# Fitting a nanobody to the surface of Rpo4

How do we cover an oily patch of protein when charged groups sit right beside it? Burying hydrocarbon is favorable, but taking water away from a carboxylate is costly. That is the problem on Rpo4, a subunit of DNA-directed RNA polymerase, where our site mixes glutamates with aromatic and aliphatic side chains across helices and loops.

Here is the target: MSGRKIDERPVSIPEVKDIMDNIKEQLEKIDAEEGMSHFQEITFSFVNKFVKMEARIAKKIIKFLMEKYTIEELYAINIVNINPQSVPEMRSILEKSFTGKAFSDQQLEIILEELEDIKTA

And here is the starting nanobody: EVQLVESGGRLVRTGGSLRLSCAASGFTSSIQTNGWFRQAPGKEREVVAAINWNSGSTWHADFVKGRFTISRDNAKNTVYLQMNSLKPEDTAVYYCAASGLDRGSWRTIKEYWGQGTQVTVSS

Every structure and binding outcome here is a computational prediction, and none comes from an assay. Numbering runs sequentially along each chain, without an antibody scheme.

At the start, binder F37, A97, S99 and E111 surround target F98. In CDR2, binder W59 lies against target Y69, T99, A102 and F103. In CDR3, binder L101 meets target P10 and L74. We compare each mutant with the best design so far, which we call the reference.

## 1. L101Y and R107S

In the presence of L101Y and R107S, predicted binding appears greatly enhanced. Y101 keeps leucine's contacts with target P10 and L74, and adds hydrogen bonds to target E73 and the L74 backbone. Binder position 107 hardly engages either way, while binder W106 gains contact with target E8. The tyrosine is the likelier contributor, though the substitutions are not separated. Both go forward.

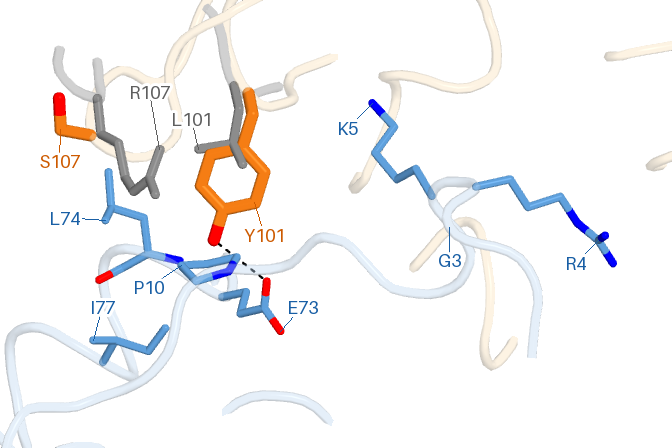
L101Y and R107S near target P10, E73 and L74, with old side chains gray, new ones orange and target residues blue. The close-ups each come from a single predicted structure, whose polar contacts are dashed; the discussion ignores those that don't recur across predictions.

## 2. T33V and N34M

The sequence containing T33V and N34M is predicted to bind more tightly. In CDR1, T33 only grazes the target, whereas V33, with a methyl replacing the hydroxyl, rests against target T70 and E72. M34 makes no lasting contact, and binder S99 gains a hydrogen bond to target E72. A closer local fit may explain the gain. This mutant becomes the reference.

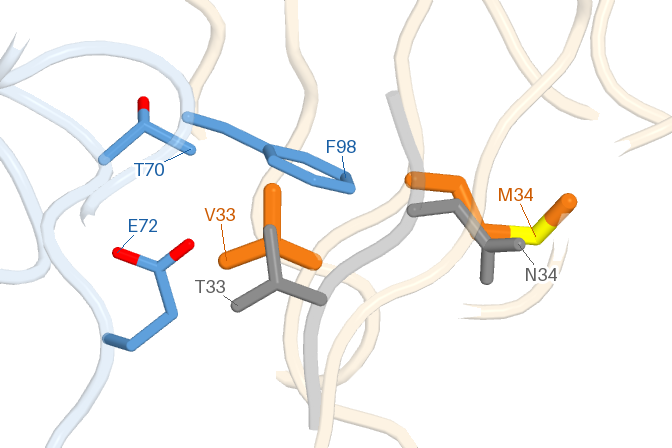
T33V and N34M with target T70, E72 and F98.

## 3. Y101R and S107R

With Y101R and S107R in place, the modelled binder underperforms the reference. R101 merely brushes target P10, giving up tyrosine's packing and hydrogen bonds at target E73 and L74. Binder position 107 stays marginal, so the missing ring is the more plausible cause.

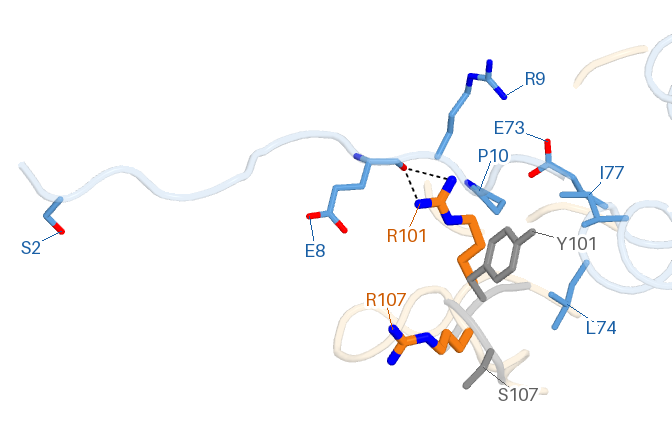
Y101R and S107R with target P10, E73 and L74.

## 4. T58Y and S99L

Introducing T58Y and S99L is expected to lower binding sharply. No reliable bound arrangement emerges, so we have only the old contacts. Binder T58 is peripheral, but S99 sits against target E72 and F98, hydrogen bonding to the glutamate. Leucine lacks that hydroxyl and may crowd the space.

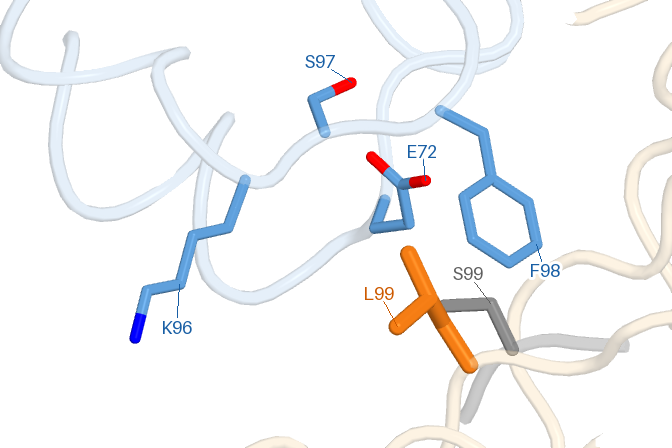
S99L with target E72, K96, S97 and F98.

## 5. Y101W and I109W

Next come Y101W and I109W. This binder is predicted to bind about as strongly as the reference. W101 still covers target P10 and L74 and hydrogen bonds to E73, suggesting that an indole can stand in for a phenol. W109 keeps target L74 and trades Y75 for E72. Elsewhere, contacts are both gained and lost, and the reference stays.

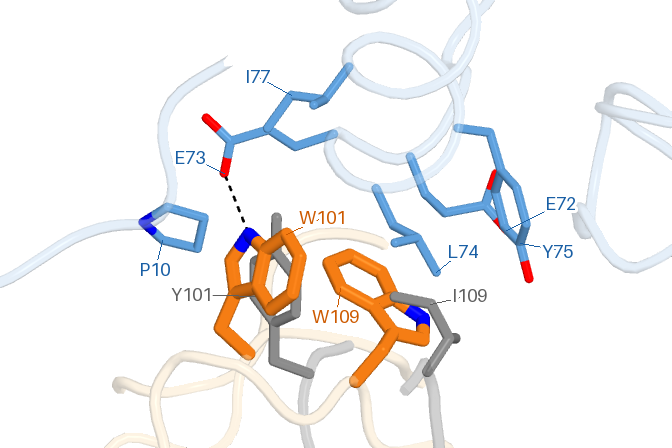
Y101W and I109W with target P10, E72, E73, L74 and Y75.

## 6. S99T and I109L

When introduced into this binder, S99T and I109L have little effect on computed binding. T99 stays against target F98 but loses serine's hydrogen bond to target E72. L109 keeps target L74 and Y75 and also reaches E72. These conservative changes may offset each other, and neither is kept.

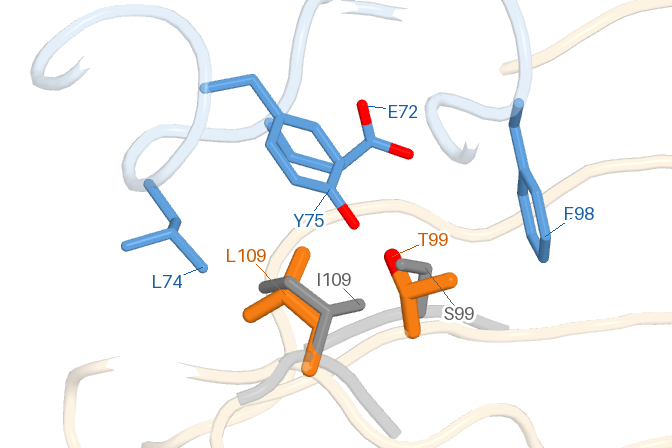
I109L and S99T with target E72, L74, Y75 and F98.

## 7. S99I and W106N

In the presence of S99I and W106N, predicted binding appears severely diminished, and the complex cannot be modelled with confidence. We have removed both the hydroxyl that bonds to target E72 and the ring that lies on target P10. A bulkier residue at binder position 99 is again a suspect, but not the only one.

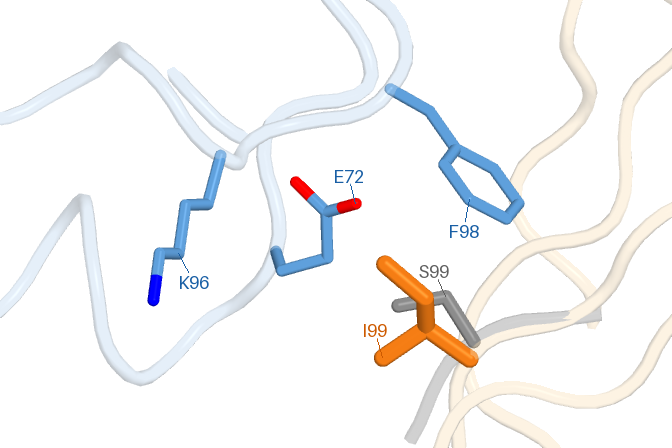
S99I laid onto the earlier design's pose, with target E72, K96 and F98.

## 8. Q32K and W59F

The sequence containing Q32K and W59F is predicted to bind far more loosely, and its placement is uncertain. In the reference, binder Q32 hydrogen bonds to the backbone of target E73, and W59 spans target Y69, T99, A102 and F103. A smaller ring may cover that patch poorly, or lysine may fail to replace the amide.

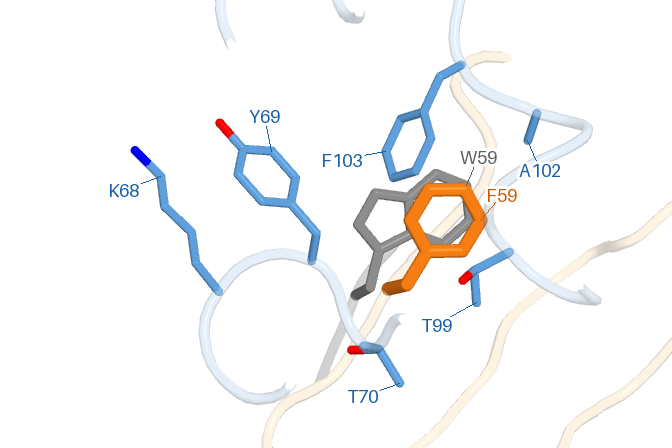
W59F with target Y69, T99, A102 and F103.

## 9. A98I and E111M

With A98I and E111M in place, the modelled binder roughly matches the reference. Binder position 98 still only skims target F98, and M111 leans on that ring as glutamate does. The charge at 111 therefore seems dispensable. Binder V33 and A50 gain contact with target F98, while binder W59 loses target Y69 and F103. We keep the reference.

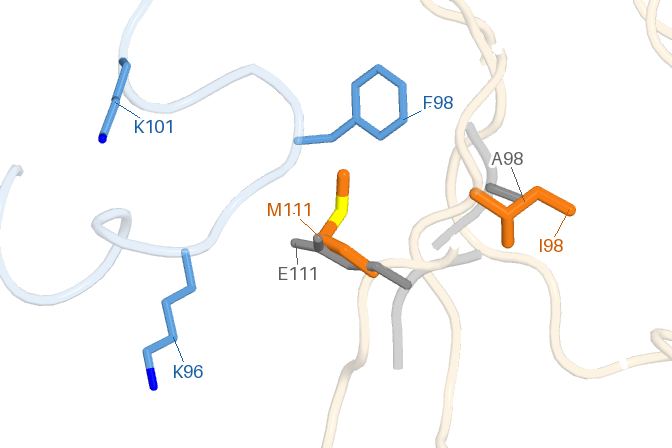
E111M and A98I with target K96, F98 and K101.

## 10. W106A and E111Y

Introducing W106A and E111Y is expected to raise binding. Y111 retains the contact with target F98 and adds hydrogen bonds to target E72 and the backbone of K96, S97 and F98. A106 still touches target P10 despite its small size. We can infer that tyrosine suits this mix of ring and polar groups, although alanine may contribute. Both substitutions enter the reference.

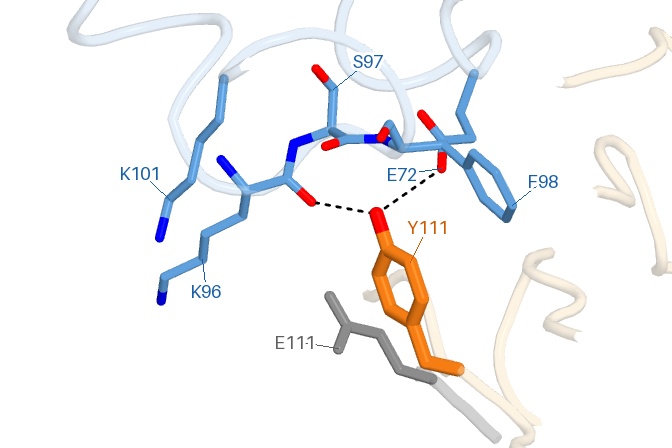
E111Y with target E72, K96, S97 and F98.

## 11. I51L and S107M

Now take I51L and S107M. This binder is predicted to hold about as strongly as the reference. Before and after, binder position 51 scarcely reaches target T70, and position 107 scarcely reaches target L74. Neither seems to bear much load, and neither substitution is retained.

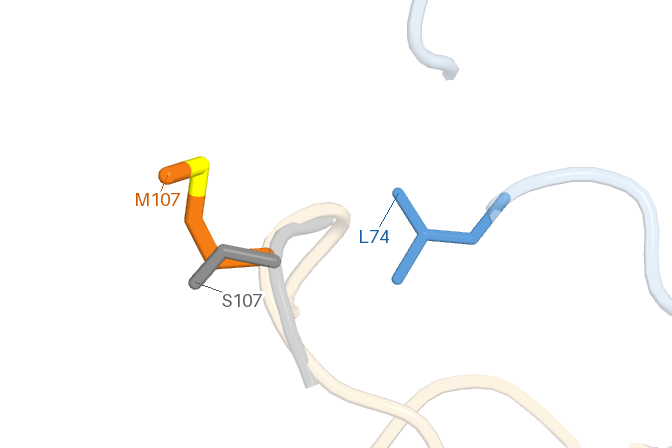
S107M with target L74.

## 12. Y101I and Y111F

When introduced together, Y101I and Y111F severely impair predicted binding, leaving no trustworthy model of the complex. Neither new side chain can hydrogen bond, as the tyrosines do with target E73 and E72. Hydrocarbon alone seems insufficient, but we cannot divide the loss between the positions.

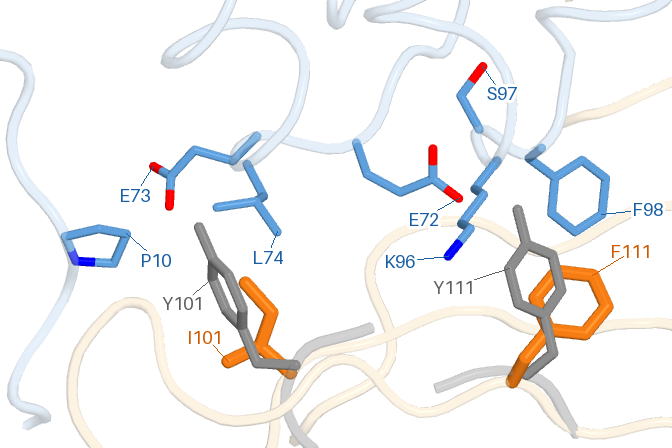
Y111F and Y101I laid onto the earlier design's pose, with target E72, E73, L74 and F98.

## 13. A50L and S55Y

In the presence of A50L and S55Y, computed binding appears diminished. L50 keeps target F98 but exchanges T70 for T99. Y55 extends beyond serine's contact with target E67 to K63 and M66. Meanwhile, binder V33, V47 and W59 lose target T70, F98 and Y69, respectively. Added bulk in CDR2 may disturb the neighboring fit.

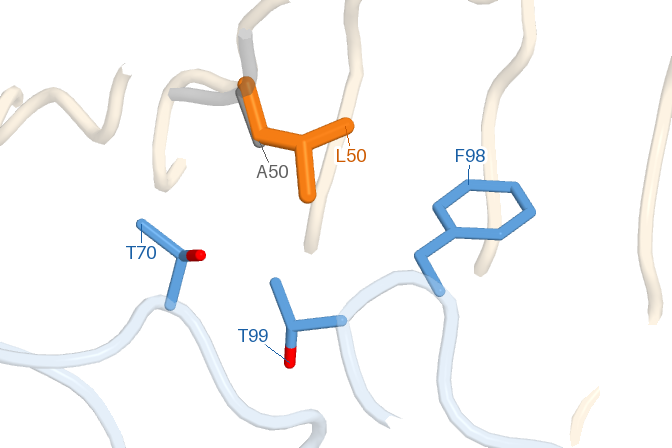
A50L with target T70, F98 and T99.

## 14. S99T and Y101H

The sequence containing S99T and Y101H is predicted to bind much more loosely. T99 preserves the hydrogen bond to target E72, though binder Y111 loses its own. H101 holds none of tyrosine's contacts with target P10, E73 and L74. Since mutant 6 tolerates S99T, suspicion falls on histidine, which may be too short to bridge this patch.

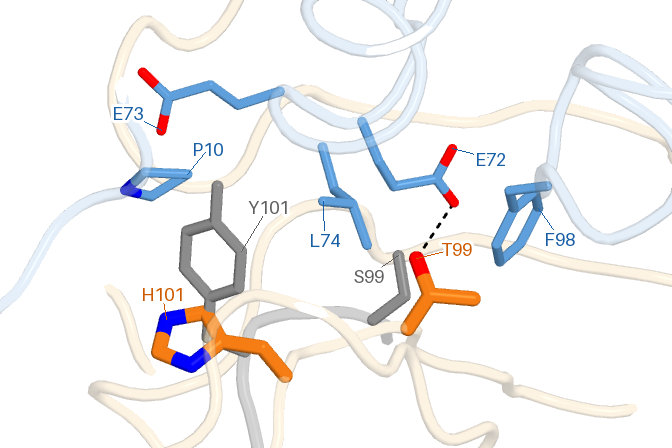
S99T and Y101H with target P10, E72, E73, L74 and F98.

## 15. M34Y and S55W

With M34Y and S55W in place, the modelled binder falls short of the reference. Y34 loses methionine's faint touch on target F98. W55 keeps target E67 and adds M66. Binder S57 gains a hydrogen bond to the target backbone at E67, but binder N52 loses its bond at M66. Bulk at 55 may be unhelpful, although this exchange does not clearly explain the loss.

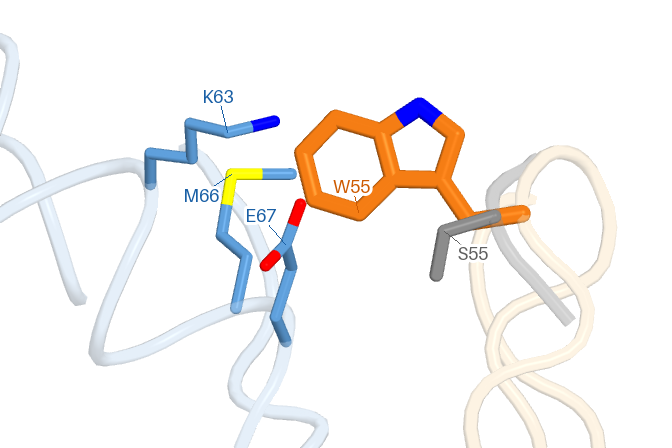
S55W with target K63, M66 and E67.

## 16. T58S and G104Y

Introducing T58S and G104Y is expected to leave binding essentially intact. Binder position 58 remains at the fringe of target T70. Y104 lightly touches target S2 and I6, where glycine has no stable contact, and binder A106 loses target P10. The new ring apparently buries too little to matter, and the reference stands.

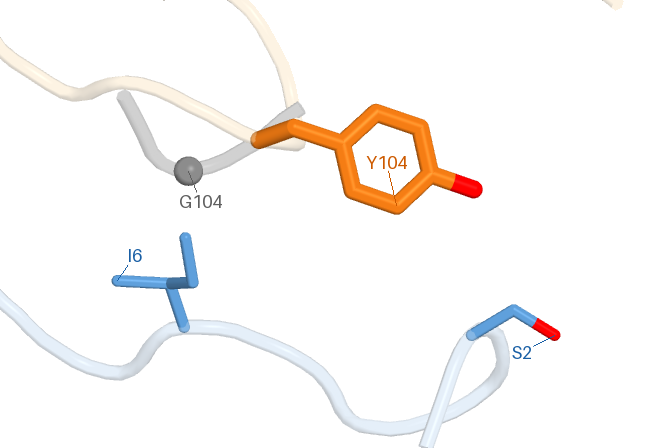
G104Y with target S2 and I6, the old binder laid onto the new pose.

## 17. A98D and Y101R

Consider A98D and Y101R. This binder is predicted to bind far more weakly than the reference. R101 leaves tyrosine's patch for a salt bridge with target D7, which also puts it beside the positive charge of target R9. D98, like alanine, hardly meets target F98, but binder V33, V47 and A50 all lose that ring. The salt bridge apparently cannot repay the repulsion and lost packing.

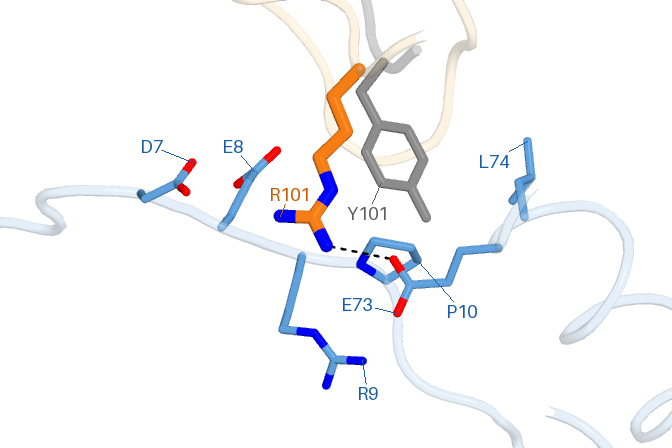
Y101R with target D7, R9, P10, E73 and L74.

## 18. S99Y and Y101R

When introduced into this binder, S99Y and Y101R greatly impair computed binding. The mutant has no dependable placement on the target. A large ring replaces the serine beside target E72, and the tyrosine serving target P10, E73 and L74 is gone. Crowding and lost contacts could both contribute.

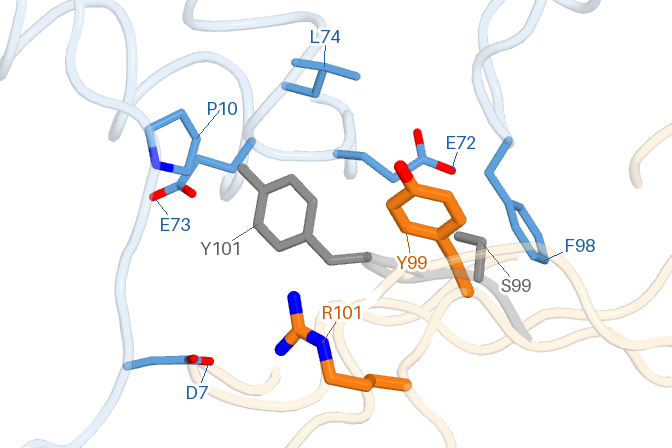
Y101R and S99Y laid onto the earlier design's pose, with target P10, E72, E73, L74 and F98.

## What the target asks of a binder

The best design overall is mutant 10, carrying T33V, N34M, L101Y, W106A, R107S and E111Y. It is predicted to bind far better than the start, with a confidently modelled interface.

Its sequence is: EVQLVESGGRLVRTGGSLRLSCAASGFTSSIQVMGWFRQAPGKEREVVAAINWNSGSTWHADFVKGRFTISRDNAKNTVYLQMNSLKPEDTAVYYCAASGYDRGSASTIKYYWGQGTQVTVSS

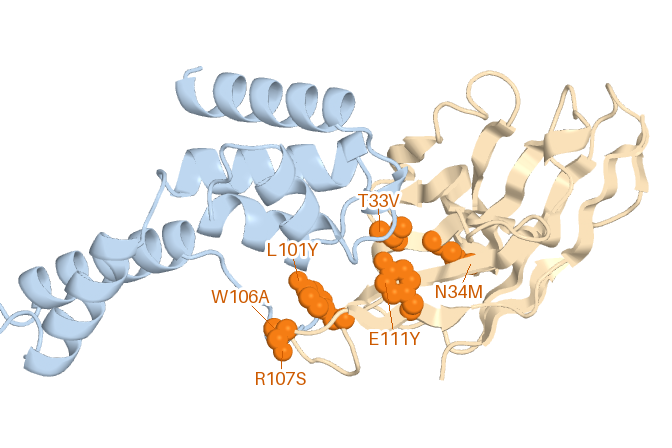
The whole final complex, with the target pale blue, the binder pale orange and side chains that differ from the start as orange spheres.

The predictions favor rings that both pack and donate hydrogen bonds. At binder position 101, tyrosine covers target P10 and L74 while bonding to E73, and tryptophan appears acceptable. At binder position 111, tyrosine joins target F98, E72 and the nearby loop backbone. Binder position 99 is best kept small and hydroxyl-bearing, next to target E72.

Around these, the predictions favor retaining close nonpolar packing: binder V33, F37, V47, A50 and A97 around target F98, binder W59 across target Y69 and F103, and a hydrophobic residue at binder position 109 against target L74. Binder positions 51, 104 and 107 look more permissive.

They disfavor arginine, histidine or isoleucine at binder position 101, anything larger than threonine at 99, and large rings at 55. Because the substitutions come in pairs, these remain inferences. Together they point toward a binder that covers the oily surface and offers the neighboring glutamates hydrogen bonds, without crowding them.